Researcher: How does a small helical binder hold a surface where exposed hydrophobic side chains lie among acidic ones? It has to bury the former without stranding the latter. Our target is a bacterial hydrogenase maturation protease.

Target sequence: MGKYNKIKIIGIGNLLLMDEGIGIHAVNELLKHKLPENIEIFDGGTGGFKLLELMYEAGRVIFIDAVDNGKKPGAIISFKGNAIYSSYRKIRYSLHETDLLEVIKMATLLDNLPEIRIIGVQPKTVKYGMKLSMELKNAIPEIIEKVFKEIGSFSA

Starting minibinder: MIEQVLREAERFIRREVAAAAELVRNRGLTPEQRRKLFRFAEELVERRVERLMEANGLGGDEELRERVLEIFRSYFGRYFEFVPEELR

Modelled complex:
């Protein structure tokens, strides 16, 4: 299977900060599902050059990340194309150790930018703690459904 | 507090520089791309150290900031010395 058929799903977050870890919790749950052979799942952690390496020659990437758009806890907002640089830029969580947009900018400068989707999830509680809020724990099935929808959208 | 900032900064620096070196080693980057990665790594370290200093009540300590940047430059040079010079 060639690199252009592969889709990498990368969770981003900090497991030590409750709902900021939603991306990591979601990919860990996703690993319990039966996945097509062209789907790869990664814990992207809090980032930096690890994300840039994961994106390299990926073709297609879905990020799962916390965003703050004033919505109800667990609300899901997706971004693609130019919306990543406008809408997502305005509501991404500033507490992340590495700014995902800066990583994307570097991938562009390296002439190796995959086709990107971002699934953003509205947190309830961001403070020291290992557990998701009840609202975000309950949102995980919907997040997973959104991931499968985004996988299908690459084929369209 | 200073010691805590230095420990956390060094851990971050080692992790990021090692990952950058791996990228250069494995991905065949041009000299221009390697220079861009260096500038990117430097910017990441600068932002991280500012956040660490602020979190520890040390915002504006230019001497500490420069110490962290010296640590970054030392690690960056060490890692990239084992990469062929034509790839740096």
């Amino acid at each position: 299977m060639g690199k252009y058929n592969k889709i990498k799903i990368i969770g981003i977050g900090n497991l030590l900060l409750m709902d900021e870890g939603i991306g990591i919790h979601a990919v860990n749950e996703l690993l319990k599902h039966k996945l097509p052979e062209n789907i790869e799942i990664f814990d992207g952690g809090t980032g930096g050059f690890k994300l840039l390496e994961l994106m390299y020659e990926a073709g297609r990437v879905i990020f799962i990340d916390a965003v703050d758009n004033g919505k109800k806890p667990g609300a899901i907002i997706s971004f693609k194309g130019n919306a990543i640089y406008s809408s997502y830029r305005k509501i991404r969580y500033s507490l992340h150790e590495t700014d995902l947009l800066e990583v994307i900018k570097m991938a562009t400068l390296l002439d190796n930018l995959p086709e990107i989707r971002i699934i953003g999830v509205q947190p309830k509680t961001v403070k020291y703690g290992m557990k998701l809020s009840m609202e975000l724990k309950n949102a995980i099935p919907e997040i997973i459904e959104k991931v499968f929808k985004e996988i299908g959208s690459f084929s369209a | 507090m200073i010691e805590q900032v230095l420990r956390e900064a060094e851990r971050f620096i080692r992790r990021e520089v090692a990952a950058a070196a791996e990228l250069v080693r494995n991905r065949g980057l041009t000299p221009e791309q390697r220079r861009k990665l260096f500038r990117f790594a430097e910017e990441l370290v600068e932002r991280r150290v500012e956040r660490l200093m602020e979190a520890n009540g040390l915002g504006g300590d230019e001497e500490l900031r420069e110490r962290v940047l010296e640590i970054f430059r030392s690690y960056f040079g060490r890692y990239f010395e084992f990469v062929p010079e034509e790839l740096r």

Modeller: The structures and outcomes here all come from computation, and no affinity is measured.

Researcher: Take F40R with R48D. The binder's Phe40 rests against target Phe49, Glu102, Val103 and Met106, while its Arg48 pairs with target Glu97.

Modeller: Predicted binding is reduced, and we keep the starting design. No reliable pose emerges. Putting charge into a largely hydrophobic patch and an acid near a glutamate could each be costly.

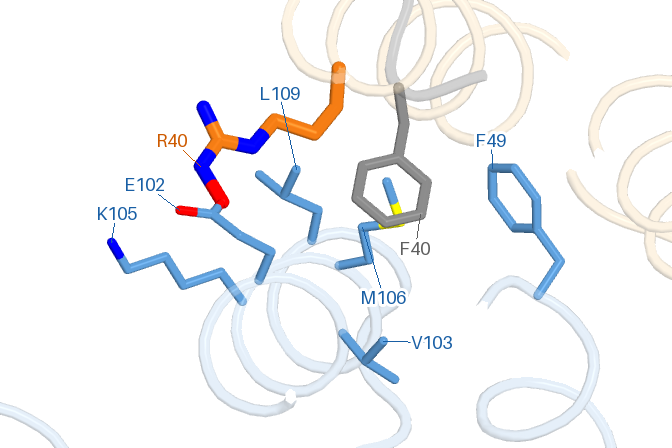
F40R beside target Phe49, Glu102, Val103 and Met106, with the old side chain gray, the new one orange and target residues blue. These views use one predicted model apiece and draw its polar contacts as dashes; the text follows the consensus of the predictions, so the two can differ.

Researcher: What about E16M, K36Y and F40M? Binder Glu16 hydrogen-bonds to the backbone of target Phe49, Lys36 grazes target Met106 and Leu109, and Phe40 sits as before.

Modeller: The calculation strongly disfavors this design, and its placement is uncertain. Methionine supplies neither glutamate's hydrogen bond nor phenylalanine's flat ring, but the three effects can't be separated.

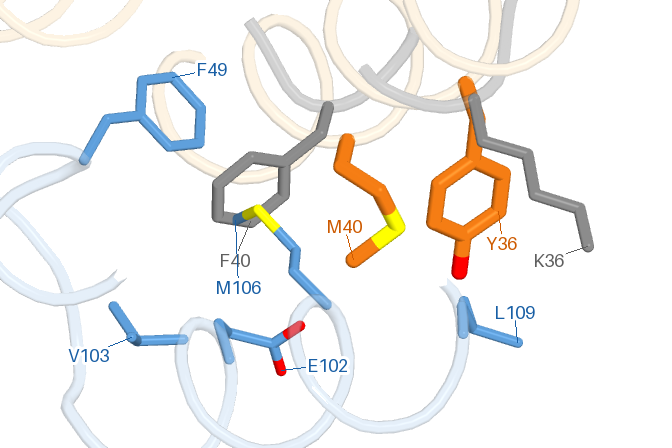
F40M and K36Y near target Phe49, Met106 and Leu109.

Researcher: And A55L alone? The binder's Ala55, on its second helix, makes no lasting contact.

Modeller: It is predicted to boost binding, and this becomes the working design. Leucine reaches target Leu17 and Tyr128, probably covering hydrophobic surface beyond alanine's reach. Binder Arg48 also gains a hydrogen bond to the backbone of target Thr46, and binder Asn56 one to Tyr128.

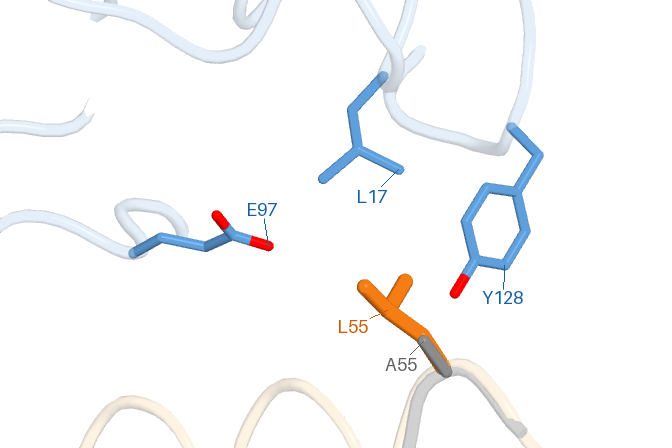
A55L with target Leu17, Glu97 and Tyr128.

Researcher: Consider E8I, R51E and N56Y. Binder Glu8 has no regular partner, and Asn56 has that bond to Tyr128. Arg51 pairs with target Glu20, bonds to the Leu95 backbone and touches Glu97.

Modeller: Predicted binding is reduced. The binder shifts, Ile8 and Glu51 only brush target His96 and Arg92 respectively, and Tyr56 finds no partner. Losing the salt bridge and hydrogen bonds plausibly loosens this edge.

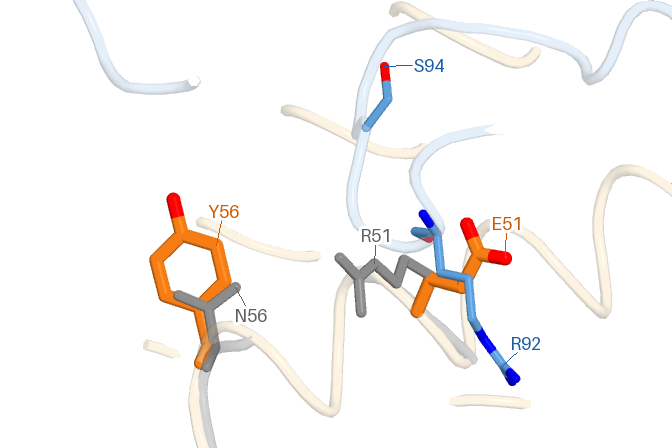
R51E and N56Y with target Arg92 and Ser94.

Researcher: How do L23K and F40W fare? Binder Leu23 touches target Leu52 and Leu110, and Phe40 now meets Leu52 alongside its earlier partners.

Modeller: They are predicted to diminish binding sharply, leaving no trustworthy pose. Lysine may bring charge between leucines, or tryptophan may be too bulky for the space.

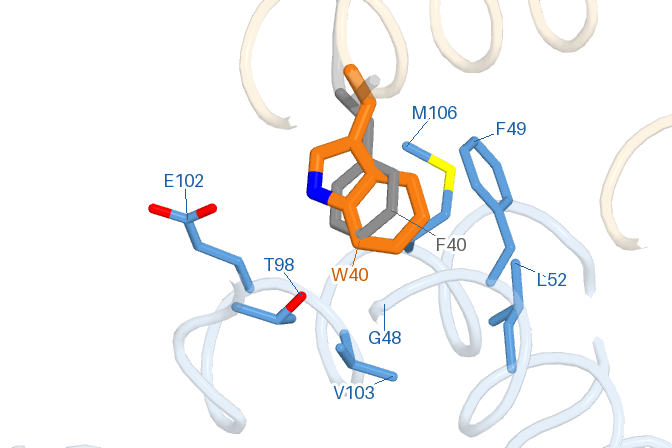
F40W among target Phe49, Leu52, Val103 and Met106.

Researcher: What of R48L with N56Q? Binder Arg48 hydrogen-bonds to target Thr46 and lies against Glu97, while Asn56 bonds to target Tyr128.

Modeller: The pair is disfavored by the calculation. Neither replacement keeps a contact, and the binder moves. Leucine's side chain cannot hydrogen-bond, and glutamine's extra length may misplace its amide.

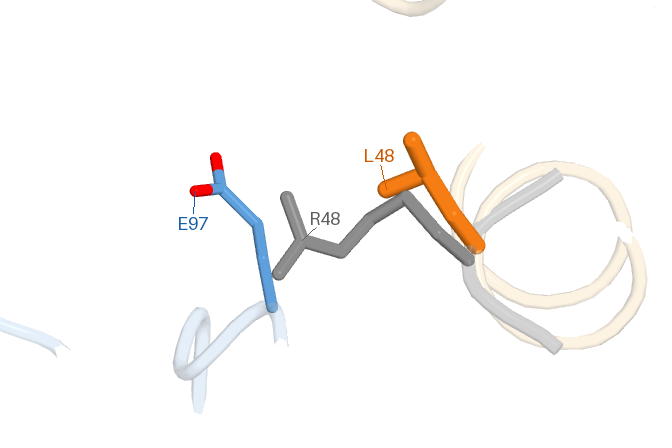
R48L near target Glu97.

Researcher: Suppose we make A19R, L23I and Q33R. Binder Ala19 touches target Phe49, Leu23 meets Leu52 and Leu110, and Gln33 skims Leu109 and Leu110.

Modeller: Predicted binding is essentially unchanged, so the edits aren't kept. Arg19 lies along target Phe49 and Lys50, and Ile23 against Phe49 and Leu52. Arg33 bonds to the backbone of target Leu109 and pairs with Asp111. Those polar gains may only repay the cost of shedding water.

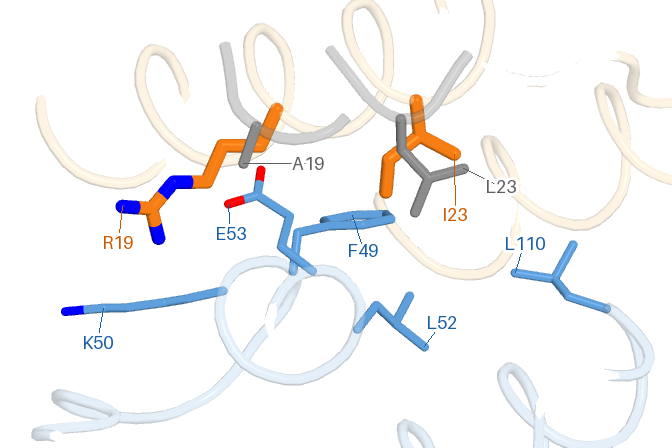
L23I and A19R beside target Phe49, Lys50 and Leu52.

Researcher: And L37F with L55A? Binder Leu37 contacts target Phe49 and Met106, and Leu55 covers target Leu17 and Tyr128.

Modeller: Predicted binding is reduced, with no dependable pose. Going back to alanine undoes an earlier gain, which could explain this without any help from Phe37.

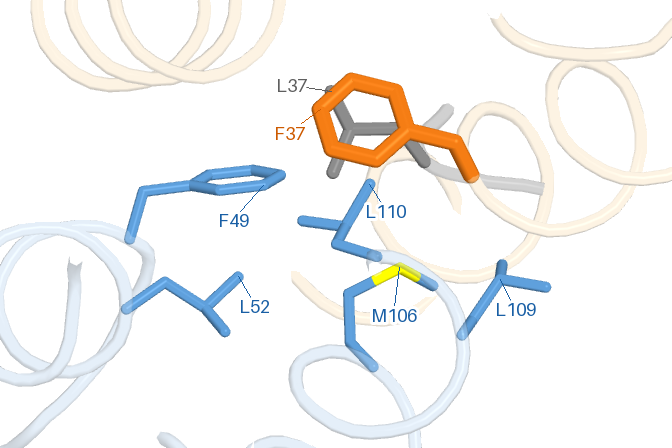
L37F near target Phe49, Met106 and Leu110.

Researcher: Does E85A matter? Binder Glu85 lies in a loop with no persistent target contact.

Modeller: The calculation is indifferent, and the working design stands. Alanine makes no contact either, as expected away from the interface.

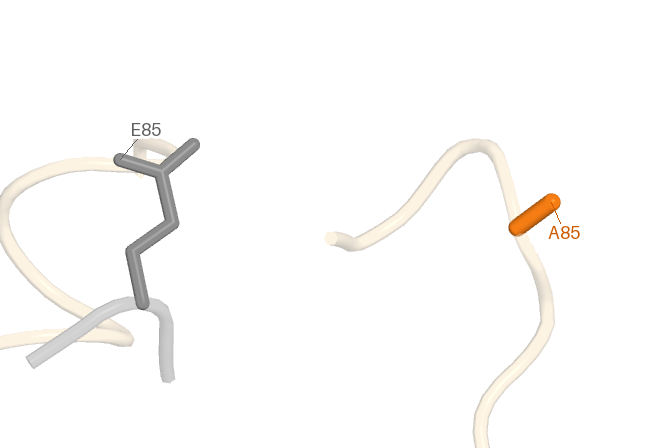
E85A, with no target residue near enough to draw.

Researcher: Take M1G, E43R and R47N together. Binder Met1 and Glu43 have no firm partners, and Arg47 just reaches target Asp99 and Glu102.

Modeller: Predicted binding is improved, and all three enter the working design. Asn47 hydrogen-bonds to target Asp99, Arg43 lightly touches Glu102, and Gly1 stays clear. Replacing an acid with a base near this acidic stretch probably helps, though no edit is isolated.

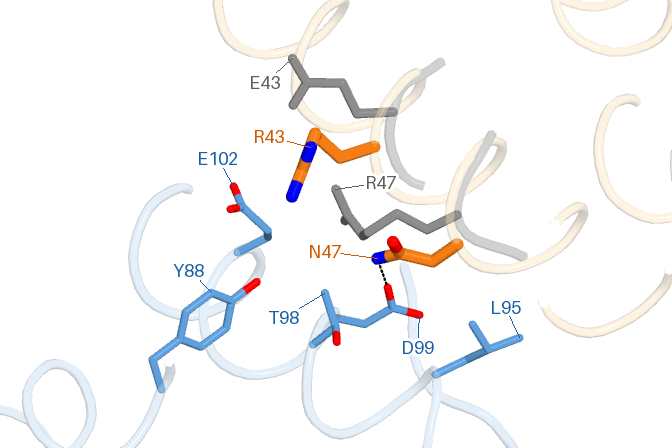
R47N and E43R with target Asp99 and Glu102.

Researcher: What about K36S and F40L? Binder Lys36 leans on target Leu109, and Phe40 spans Phe49, Leu52, Glu102, Val103 and Met106.

Modeller: This design is predicted to diminish binding. Ser36 still meets Leu109, but Leu40 retains only Met106 while picking up target Lys105, and binder Asn47 loses its bond. Leucine seems to fill the ring's space poorly.

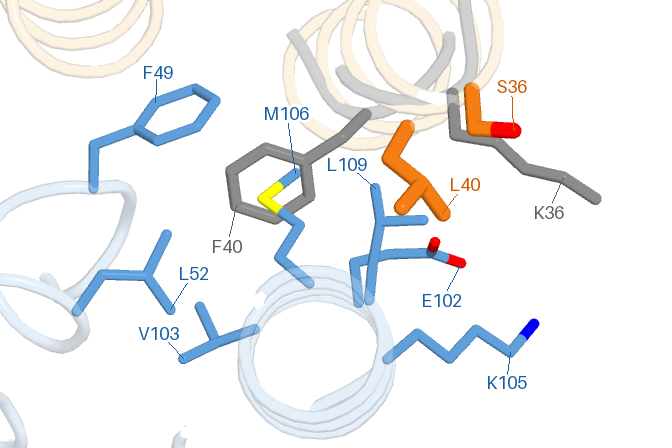
F40L and K36S with target Phe49, Lys105, Met106 and Leu109.

Researcher: How about E32R, R43E and L55R? Binder Glu32 is unengaged, Arg43 brushes target Glu102, and Leu55 sits against target Leu17 and Tyr128.

Modeller: The calculation disfavors them. Arg32 stays unengaged, Glu43 puts like charge beside Glu102, and Arg55 abandons the hydrophobic pair for target Glu97. That salt bridge apparently can't offset the repulsion and lost packing.

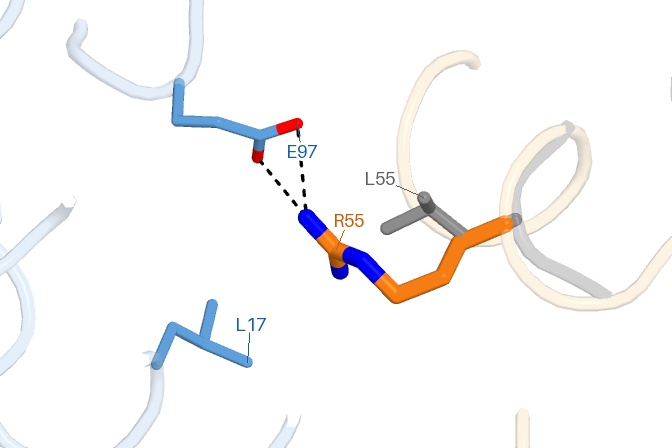
L55R with target Leu17 and Glu97.

Researcher: And R51K with L55K? Binder Arg51 forms a salt bridge with target Glu20, and Leu55 is placed as before.

Modeller: Predicted binding is greatly reduced. Lys51 rests against target Glu97 without the Glu20 bridge, and Lys55 scarcely reaches Tyr128. Binder Asn47 and Arg48 lose hydrogen bonds too. Keeping the charge at 51 may not replace arginine's reach, and lysine looks a poor cover for hydrophobic surface.

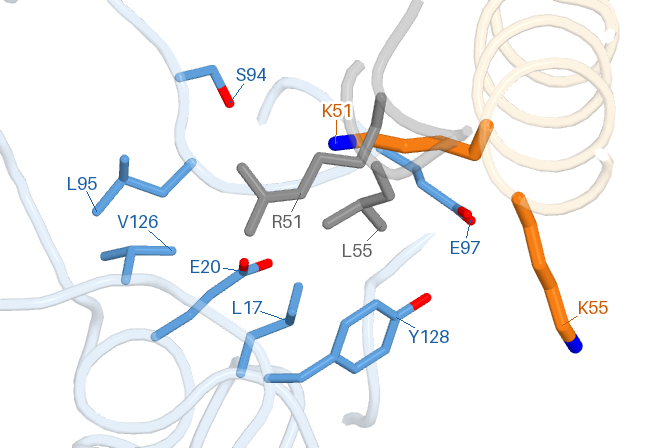
R51K and L55K with target Leu17, Glu20, Glu97 and Tyr128.

Researcher: Consider A19S and A20L. Both alanines, on the binder's first helix, touch target Phe49.

Modeller: These are strongly disfavored by the calculation. Ser19 hardly touches the ring, Leu20 stays against it, and binder Asn47 and Arg48 again lose hydrogen bonds. Leucine might wedge the partners apart, but the local contacts don't explain so large a drop.

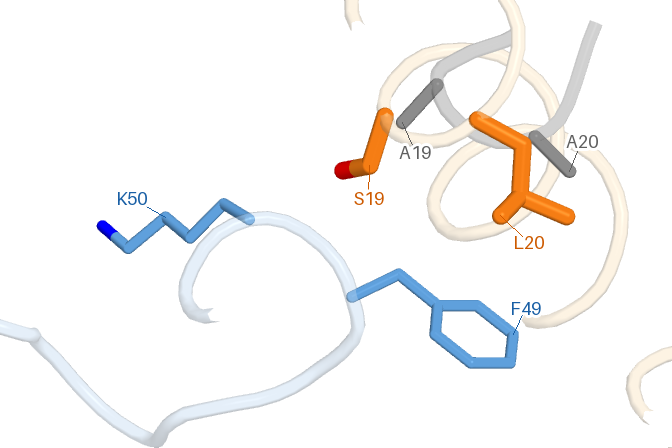
A19S and A20L beside target Phe49 and Lys50.

Researcher: What happens with F40Y and R48I? Binder Phe40 occupies its patch around target Phe49 and Met106, and Arg48 hydrogen-bonds to target Thr46.

Modeller: Predicted binding is reduced by a wide margin. Tyr40 bonds to the backbone of target Asp99 but gives up Leu52 and Met106, while Ile48 makes no stable contact. The hydroxyl may pull the ring out of place, or position 48 may account for the loss.

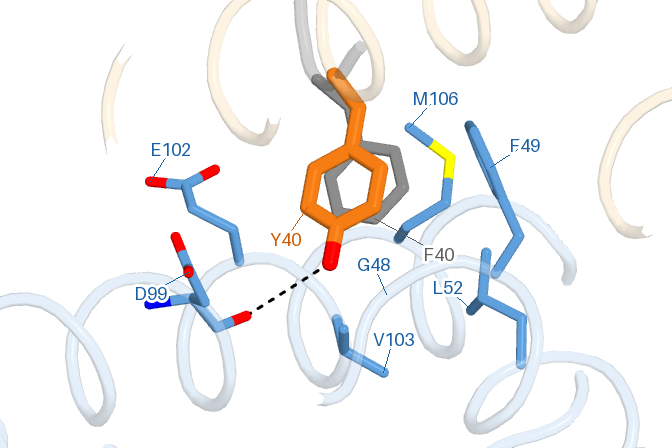
F40Y with target Phe49, Leu52, Asp99 and Met106.

Researcher: And R48V alone, where the arginine has that same bond to target Thr46?

Modeller: It is predicted to diminish binding severely. Valine finds no partner, and binder Asn47 lets go of target Asp99. This single edit shows that Arg48 matters, probably because a long, positive hydrogen-bond donor suits these acidic surroundings. That fits the designs with aspartate, leucine and isoleucine here too.

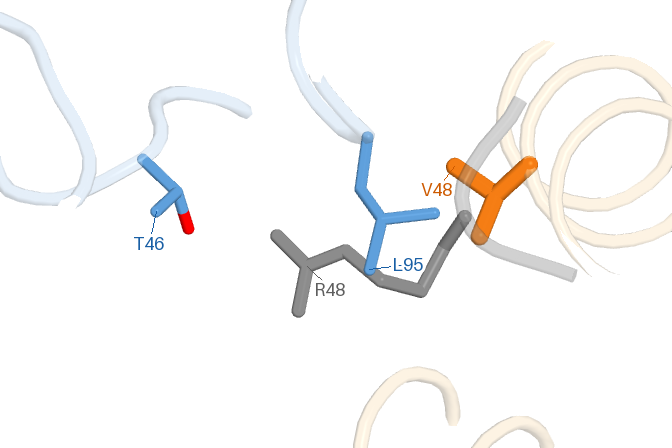
R48V near target Thr46 and Leu95.

Researcher: Take E16P with L37F. Binder Glu16 lies against target Phe49 and bonds to its backbone, while Leu37 touches Phe49 and Met106.

Modeller: Predicted binding is about unchanged, and neither edit is kept. The pose shifts: Pro16 still touches Phe49, Phe37 meets target Leu52, Met106, Leu109 and Leu110, and binder Phe40 slides from Phe49 toward Lys105 and Leu109. One hydrophobic arrangement seems to be traded for a comparable one.

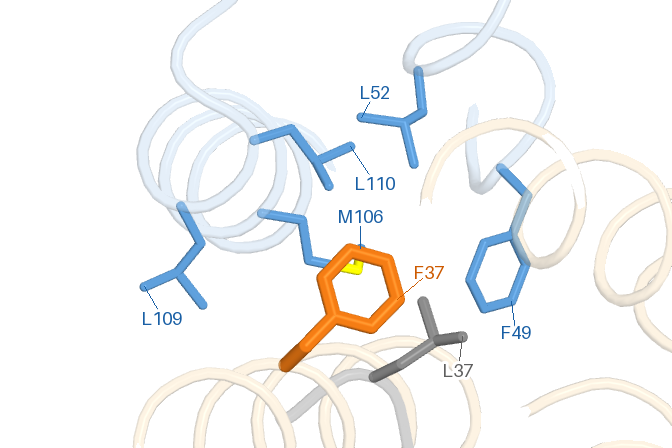
L37F among target Leu52, Met106, Leu109 and Leu110.

Researcher: What about A19G and L23F? Binder Ala19 touches target Phe49, and Leu23 now only grazes Phe49, Leu52 and Leu110.

Modeller: The pair is favored by the calculation and joins the working design. Gly19 has little contact, but Phe23 spreads across target Phe49, Leu52, Glu53, Tyr56 and Leu110. Binder Arg27 pairs with Glu53 and binder Glu8 bonds to target Tyr128, although Asn47 loses its bond. The ring likely fills space that leucine and isoleucine leave open, but glycine's share is unknown.

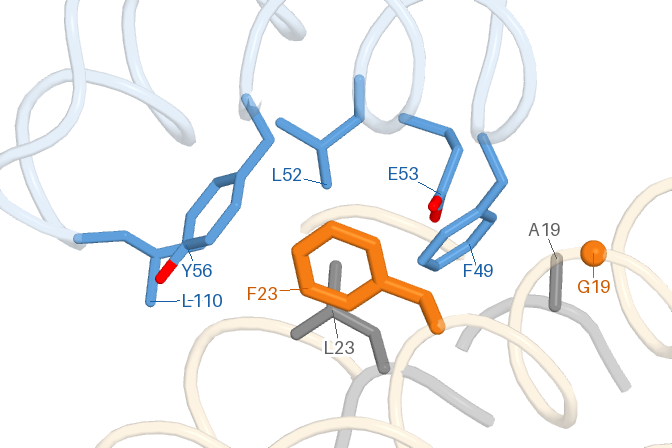
L23F and A19G with target Phe49, Leu52, Glu53, Tyr56 and Leu110.

Researcher: Which design is best overall?

Modeller: That one, carrying M1G, A19G, L23F, E43R, R47N and A55L. Its modelled interface is confident, and predicted binding is greatly improved over the start.

Final sequence: GIEQVLREAERFIRREVAGAAEFVRNRGLTPEQRRKLFRFAERLVENRVERLMELNGLGGDEELRERVLEIFRSYFGRYFEFVPEELR

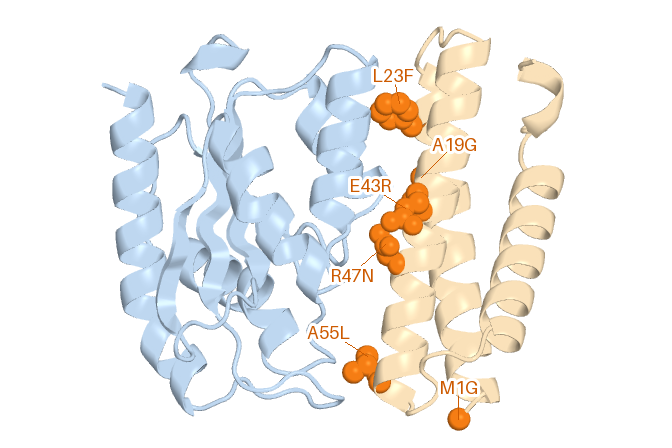
The final complex, with the target pale blue, the binder pale orange and side chains changed from the start as orange spheres.

Researcher: So what does this target want from a binder?

Modeller: The predictions favor a hydrophobic center around target Phe49 and Met106, made from binder Phe23, Phe40, Leu37 and Leu44, with small alanines at 20 and 41. Binder Leu55 adds a separate patch at target Leu17 and Tyr128.

Around these they favor arginines facing the target's acids: binder Arg27 to Glu53, Arg43 to Glu102, Arg51 to Glu20, and Arg48 to Asp99 as well as Thr46. Binder Asn56 supplies a hydrogen bond to target Tyr128.

They disfavor acids facing those acids, aliphatic residues at 48, and charge at 23 or 55. Every design replacing Phe40 is disfavored too, though always with other edits present. The firmest evidence, from single edits, supports leucine at 55 and arginine at 48.